Substitutions in a minibinder against an NTF2 family protein

The target was a nuclear transport factor 2 (NTF2) family protein from Bacteroidota, possibly one domain of it. Its site comprised an exposed β-strand, a neighboring helix and nearby loops.

Target sequence: MRKFFILALCLAGTASFAQSRNGKTDGQQLVTANKNPNTTADYTAITAVIDGYVEGLRLGDVAKLKKAFHKDAIMYGFMGVGTLEGSVDNLYDFVAKHGPAAGVTSYISILHKTANTAMVLVELEGVSSTENSTDYLSLMYKEGEWKIISKVFHLWKK

Starting binder: MEEVLRRGDLEATVRVERSETEAKVTILVRDRKTDRILLQIQLTRPISPDEDADLSEEEIWDIVLRRLR

Predicted structure:
Amino acid sequence: MRKFFILALCLAGTASFAQSRNGKTDGQQLVTANKNPNTTADYTAITAVIDGYVEGLRLGDVAKLKKAFHKDAIMYGFMGVGTLEGSVDNLYDFVAKHGPAAGVTSYISILHKTANTAMVLVELEGVSSTENSTDYLSLMYKEGEWKIISKVFHLWKK
Amino acid sequence: MEEVLRRGDLEATVRVERSETEAKVTILVRDRKTDRILLQIQLTRPISPDEDADLSEEEIWDIVLRRLR
């Protein structure tokens, strides 16, 4: 089985020229009105927000968490024998109380997006010495930035 | 560093970023027939300096196809 040692030059970015015309062109290119533009810029920006969330968990850094989440974001989920429901402030309080998840690893899947919304699955291993988490995150682009609007999660025993 | 992998109508652009303490693999999956991005996957985990963090081409396709199912 071949191993990839991927060291090198950035490949030239693909230039994507998406021009909408009046509706007669919908069938000519499958890059229609409801398509995601053929660029990676939004995927990079969304990933950076999620990386900020994961890094905030890893460092126990509430300020980083607040940058990733919308101020009015909600968080609902299952943990142990109970639930957490309501404001994302519950996440900030939890992290402030329990500190860093220093060894956490992440698997981030941007499942689908439109021009200004996104659904992301984050699978975290090692959110504590005994627990992993599955996070469903919804994001919105507004005022020049992506923010997490909601987190629905399930905290699992390892 | 980027590498492009192809399997059928799928194209996976794989970027690996490695430091002494962290490995990050980003996989952008595109449908070659429609030129649509289907999903992006990023794996980030801590590593030791001597740890082999490389993924094989088959491991990358296993990750991609598992998510697409």
């Amino acid at each position: 089985m071949r191993k990839f040692f991927i060291l090198a030059l950035c490949l030239a970015g693909t230039a994507s020229f998406a021009q909408s015309r009046n509706g007669k062109t919908d069938g000519q290119q499958l890059v229609t009105a409801n398509k995601n533009p053929n660029t990676t810029a939004d995927y990079t920006a969304i990933t950076a927000v999620i990386d900020g969330y994961v890094e905030g968990l890893r460092l126990g850094d509430v300020a980083k968490l607040k940058k990733a989440f919308h101020k009015d974001a909600i968080m609902y989920g299952f943990m142990g024998v109970g639930t957490l429901e309501g404001s994302v402030d519950n996440l900030y309080d939890f992290v402030a109380k329990h500190g860093p998840a220093a060894g956490v690893t992440s698997y981030i899947s941007i499942l689908h997006k439109t021009a200004n919304t996104a659904m992301v699955l984050v699978e975290l291993e090692g959110v504590s010495s005994t627990e992993n988490s599955t996070d469903y995150l919804s994001l919105m682009y507004k005022e020049g930035e992506w923010k997490i609007i909601s987190k629905v999660f399930h905290l699992w025993k390892k | 560093m980027e590498e492009v992998l192809r399997r059928g109508d799928l194209e996976a652009t794989v970027r690996v970023e490695r430091s002494e303490t962290e490995a990050k693999v980003t996989i952008l999956v595109r449908d070659r027939k429609t030129d649509r991005i289907l999903l992006q996957i990023q794996l980030t985990r801590p590593i030791s300096p001597d740890e082999d963090a490389d993924l094989s081409e088959e491991e990358i396709w296993d990750i991609v196809l598992r998510r697409l199912r």

The 69-residue binder began with its fourth strand paired, backbone to backbone, with target Ser106, Ile108 and Ile110. All structures and binding outcomes here were predictions, with no affinity measurements behind them. Each design was compared with the parent sequence, the best so far. Residues are the binder's unless marked as the target's.

1. Tyrosine in place of Glu3, leucine in place of Ile37 and alanine in place of Glu57 gave a predicted loss. No reliable pose emerged. Only loop residue Ile37 had made steady contact, against target Tyr43, so its shape may have mattered.

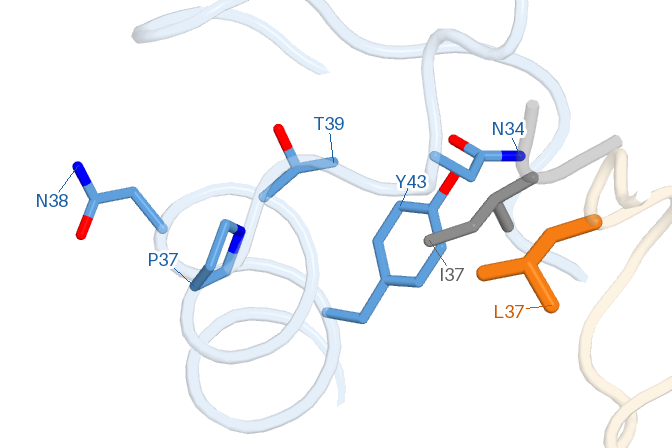
Leucine in place of Ile37 near target Pro37, Asn38 and Tyr43, with the old side chain gray, the new one orange and target residues blue. Each close-up shows one of several predicted models, with close polar atoms joined by dashes; only those that persist from model to model count as bonds in the text.

2. Isoleucine in place of Leu39 and alanine in place of Thr44, both on the pairing strand, were predicted to be advantageous. Leu39 had grazed target Ile110, whereas Ile39 packed against target Leu111. Ala44 kept the backbone hydrogen bond to target Ser106, which needs no side-chain hydroxyl. Ile41 and Ile63 lost their packing on target Tyr107, but the loop gained contacts with target Asn38. This became the parent sequence.

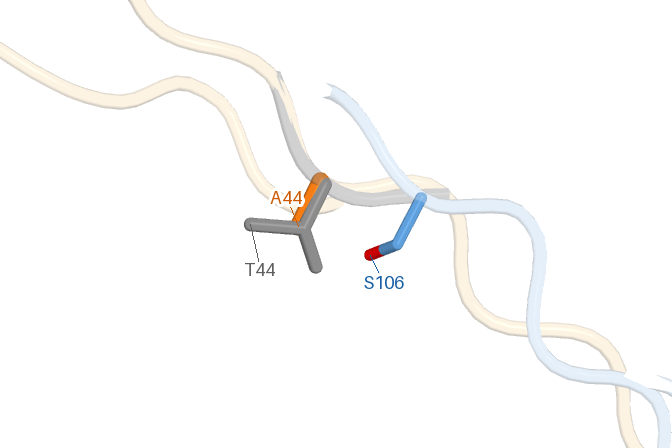
Alanine in place of Thr44, beside target Ser106.

3. With leucine in place of Glu22 and asparagine in place of Leu28, on the third strand, the binder was more likely to bind, by the model. The pose shifted. Leu22 brushed target Glu55 and Arg58, where glutamate had made no steady contact, while position 28 kept only a light touch on target Thr40. Gln40, Gln42 and Pro46 gained contacts as Ile37, Ile39 and Arg67 lost some, suggesting a better overall seating. Both substitutions were kept.

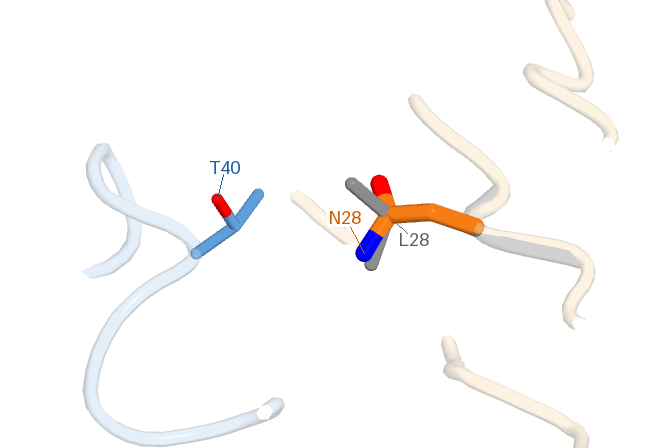
Asparagine in place of Leu28, beside target Thr40.

4. Tyrosine in place of Ile39, asparagine in place of Gln40 and arginine in place of Ile41 produced a large predicted loss. The complex could not be modelled with confidence. Ile39 had packed on target Ser109, and Gln40 had hydrogen-bonded to target Thr47 and the backbone of target Tyr43. A shorter amide between two bulkier neighbors may have spoiled that fit.

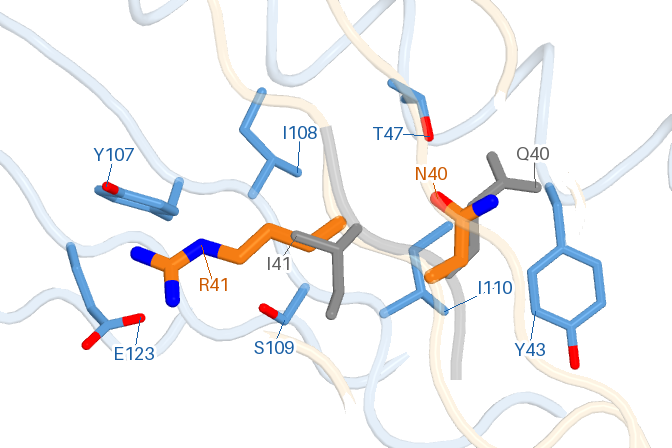
Asparagine in place of Gln40 and arginine in place of Ile41, near target Tyr43, Thr47 and Ser109.

5. Arginine in place of Lys33 and proline in place of Gln40 were predicted to be severely damaging. No dependable pose remained. Loop residue Lys33 had lacked steady contacts, making proline the likelier cause: it has neither glutamine's side-chain amide nor a backbone NH for pairing with target Ile110.

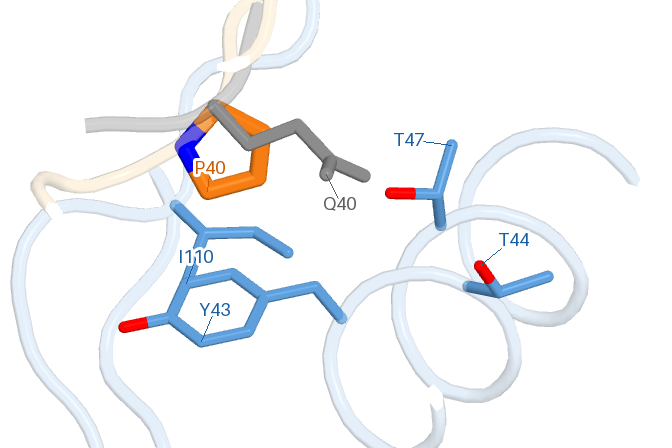
Proline in place of Gln40, near target Tyr43, Thr47 and Ile110.

6. Histidine in place of Leu38, alanine in place of Pro46 and lysine in place of Arg67 made binding far less likely, by the model. The pose became uncertain. Leu38 had only skimmed target Leu111, but Pro46 had rested on target Gly103 and Val104. Helix residue Arg67 had packed on target Tyr107 and formed a salt bridge with target Glu123. Lysine retains the charge but lacks the flat guanidinium group.

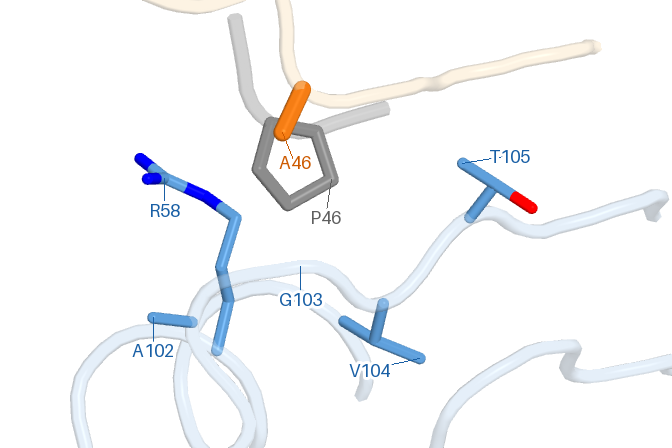
Alanine in place of Pro46, near target Gly103, Val104 and Thr105.

7. A loop carrying phenylalanine in place of Lys33 and leucine in place of Arg36 brought a predicted loss. Phe33 found no steady partner, and Leu36 traded arginine's packing on target Pro37 for glancing contacts with target Asn34 and Lys35. In the shifted pose, Arg67 also left target Tyr107. The added hydrophobic groups apparently found little to cover.

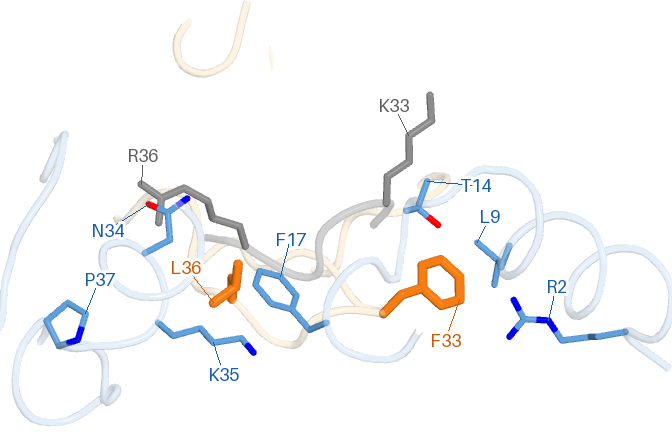
Leucine in place of Arg36 and phenylalanine in place of Lys33, with target Asn34, Lys35 and Pro37.

8. Valine in place of Leu43, alone, gave a predicted gain. Both side chains packed on target Tyr107, but the pose adjusted, bringing Ile41 against target Ser109 and Asp35 against target Lys35. Valine is compact, nonpolar and well suited to β-strands, which may have let the chains settle together. It entered the parent sequence.

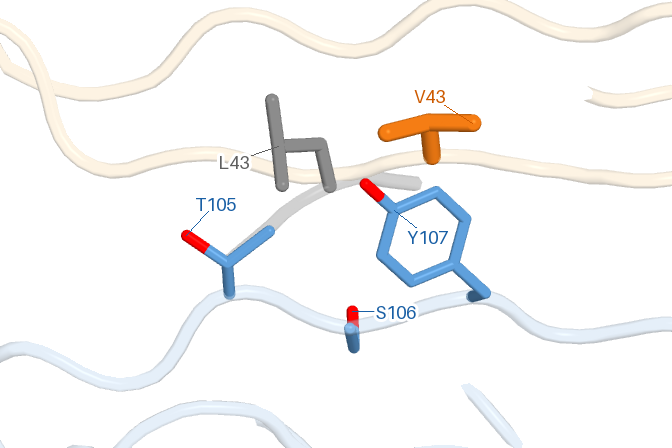
Valine in place of Leu43, beside target Tyr107.

9. Tyrosine in place of Gln42 was predicted to be damaging. The ring packed on target Thr47, Asp51 and Ile108, and strand pairing survived. However, glutamine's hydrogen bond to target Asp51 disappeared, and the pose moved Ile41 off target Ser109. In this background, the extra packing apparently did not compensate.

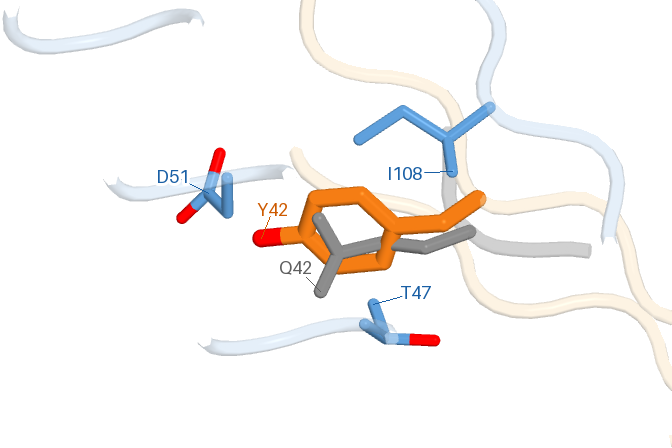
Tyrosine in place of Gln42, with target Thr47, Asp51 and Ile108.

10. Arginine in place of Glu11, glutamine in place of Val16 and tyrosine in place of Gln42 together yielded a predicted gain. Tyr42 made the same contacts as in design 9, so the difference lay with the second-strand substitutions. Yet neither steadily touched the target, and Val16 had merely grazed target Phe5. The pose shifted, with Arg36 packing on target Pro37 and Lys24 losing its salt bridge to target Asp51. The contacts did not explain the gain. All three substitutions were carried forward.

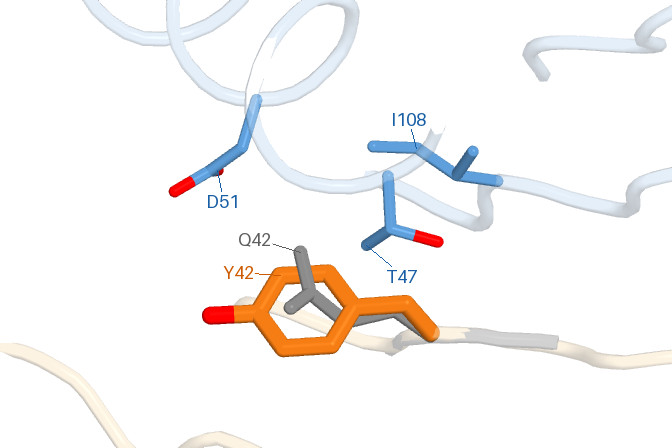
Tyrosine in place of Gln42, surrounded by target Thr47, Asp51 and Ile108.

11. Glutamine in place of Ala44 left the binder less likely to bind, by the model. It kept the backbone bond to target Ser106 and added a hydrogen bond to target Glu55, so the contacts did not account for the loss. Ordering and dehydrating a flexible side chain may have cost more than the bond returned.

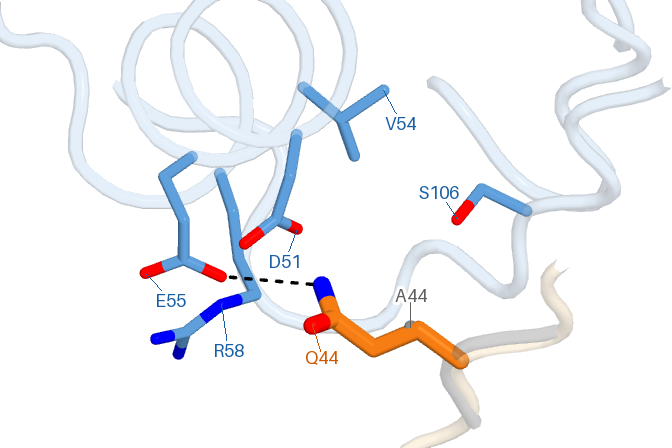
Glutamine in place of Ala44, near target Glu55, Arg58 and Ser106.

12. Arginine in place of Tyr42, aspartate in place of Val43 and histidine in place of Arg45 caused a large predicted loss. No convincing complex formed. The old residues had covered target Ile108, Tyr107 and Thr105, respectively. Putting charges into this closely packed stretch was plausibly costly, especially a carboxylate against the aromatic ring.

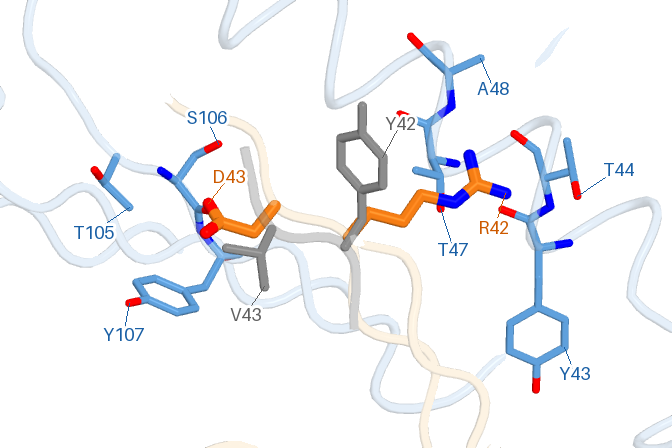
Arginine in place of Tyr42 and aspartate in place of Val43, near target Thr47 and Tyr107.

13. Phenylalanine in place of both Leu22 and Leu38, with alanine in place of Ile39, was predicted to be highly damaging. The binder had no clear placement. Leu22 had packed on target Arg58, Leu38 had brushed target Leu111, and Ile39 had covered target Ser109. The rings may have crowded the interface while alanine left a gap.

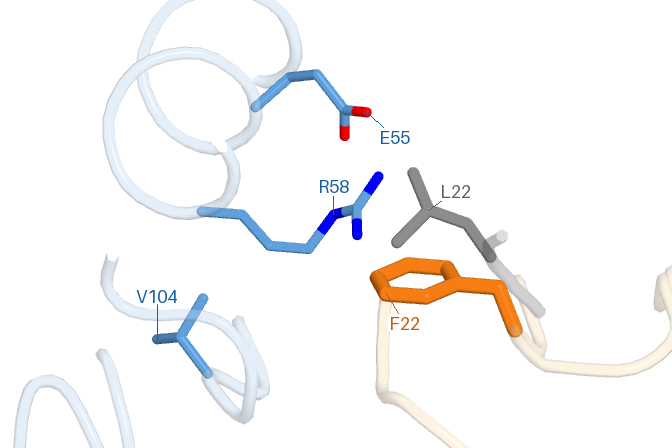
Phenylalanine in place of Leu22, near target Glu55, Arg58 and Val104.

14. Threonine in place of Val43 and asparagine in place of Arg45 led to a large predicted loss. Both retained their packing, on target Tyr107 and Thr105, and Thr43 hydrogen-bonded to the backbone of target Ser106. But Ala44 lost its own pairing with that serine and bonded to target Arg58, which Leu22 no longer packed against. The end of the strand had seemingly peeled away.

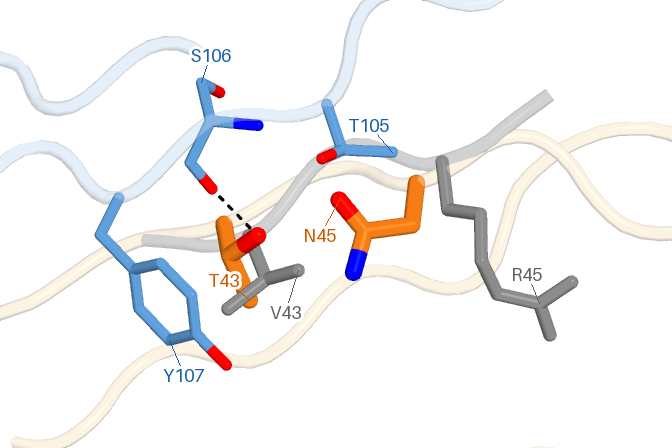
Threonine in place of Val43 and asparagine in place of Arg45, along target Thr105, Ser106 and Tyr107.

15. By the model, leucine in place of Ile37, arginine in place of Tyr42 and tyrosine in place of Ile63 made binding much less likely. No trustworthy pose resulted. Three packing sites had changed at once: Ile37 on target Pro37, Asn38 and Tyr43, Tyr42 across the target's helix and strand, and Ile63 on target Tyr107. No single substitution could be blamed.

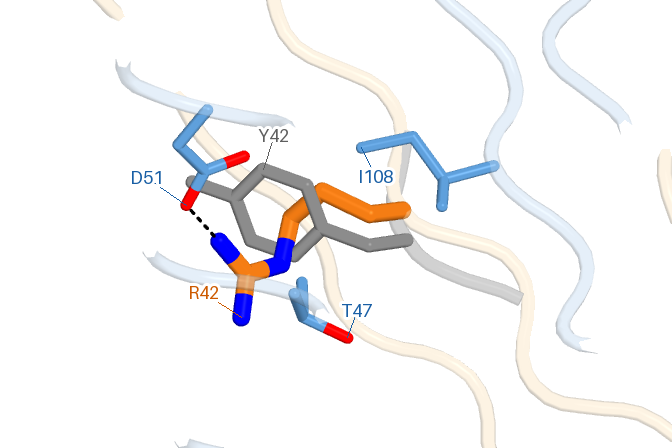
Arginine in place of Tyr42, with target Thr47, Asp51 and Ile108.

16. Aspartate in place of Asn28 and asparagine in place of Gln40 gave a predicted loss. Position 28 still just brushed target Thr40. Asn40 kept its packing on target Tyr43 and pairing with target Ile110 but lost the hydrogen bond to target Thr47, probably for lack of reach. Arg30 gained a bond to target Thr40, while Arg36 left target Pro37.

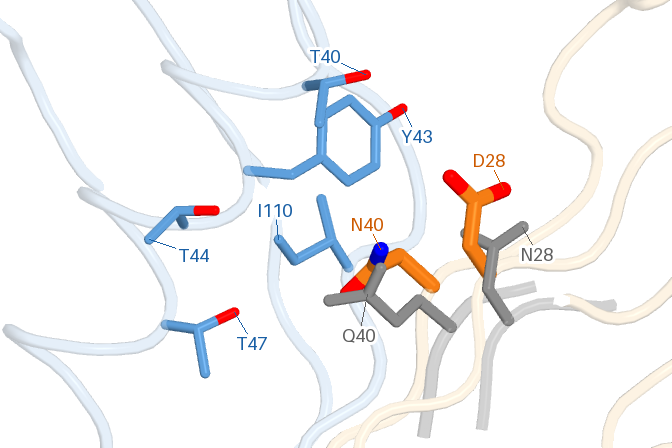
Asparagine in place of Gln40 and aspartate in place of Asn28, near target Thr40, Tyr43 and Thr47.

17. Histidine in place of Leu38 and phenylalanine in place of Pro46 were predicted to be very damaging. The pose was again unresolved. Pro46 had fitted against target Gly103, Val104 and Thr105, and its compact rigidity may have mattered. Design 6 also carried His38, however, so that substitution at the light contact with target Leu111 could have contributed to both losses.

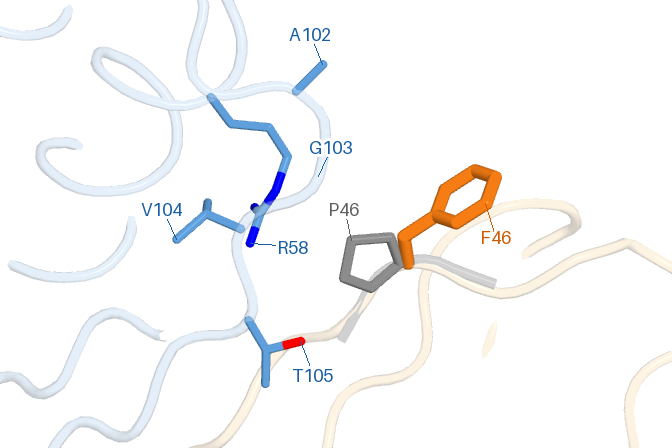
Phenylalanine in place of Pro46, near target Gly103, Val104 and Thr105.

18. A large predicted loss followed isoleucine in place of Leu38, serine in place of Val43 and tyrosine in place of Ala44. The model found no reliable arrangement. Leu38 had made little contact, but serine offered less nonpolar surface than valine for target Tyr107, and tyrosine may have crowded the pairing with target Ser106.

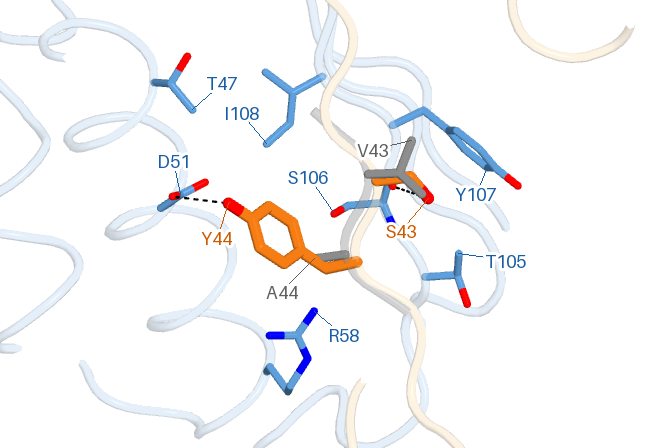
Tyrosine in place of Ala44 and serine in place of Val43, near target Arg58, Ser106 and Tyr107.

Design 10 was the overall best, with a confidently modelled interface and a large predicted gain over the start. It carried Arg11, Gln16, Leu22, Asn28, Ile39, Tyr42, Val43 and Ala44.

Final binder: MEEVLRRGDLRATVRQERSETLAKVTINVRDRKTDRILIQIYVARPISPDEDADLSEEEIWDIVLRRLR

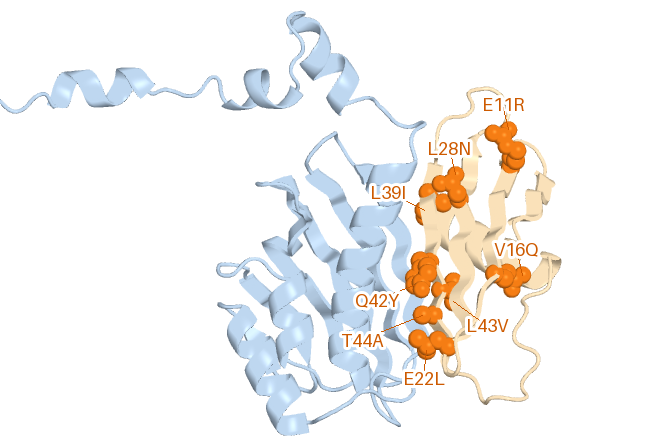
The final complex, with the target pale blue, the binder pale orange and substituted side chains as orange spheres.

For this target, the predictions favored a strand paired through positions 40, 42 and 44 with target Ile110, Ile108 and Ser106. They favored glutamine at 40, long enough to reach target Thr47, a compact nonpolar valine at 43 against target Tyr107, and a small residue at 44. Tyrosine at 42 was favored only together with Arg11 and Gln16.

Around that core, the best design kept aliphatic packing from Leu22, Ile37, Ile39 and Ile63, Arg36 on target Pro37, Arg45 and Pro46 at the strand's end, and the Arg67 salt bridge to target Glu123. These positions were changed only in combinations, so their individual preferences remained tentative. The predictions counted against designs with proline or asparagine at 40, polar residues at 43, large side chains at 44 or replacements for Leu38 and Pro46, and an extra hydrogen bond did not by itself make a better design.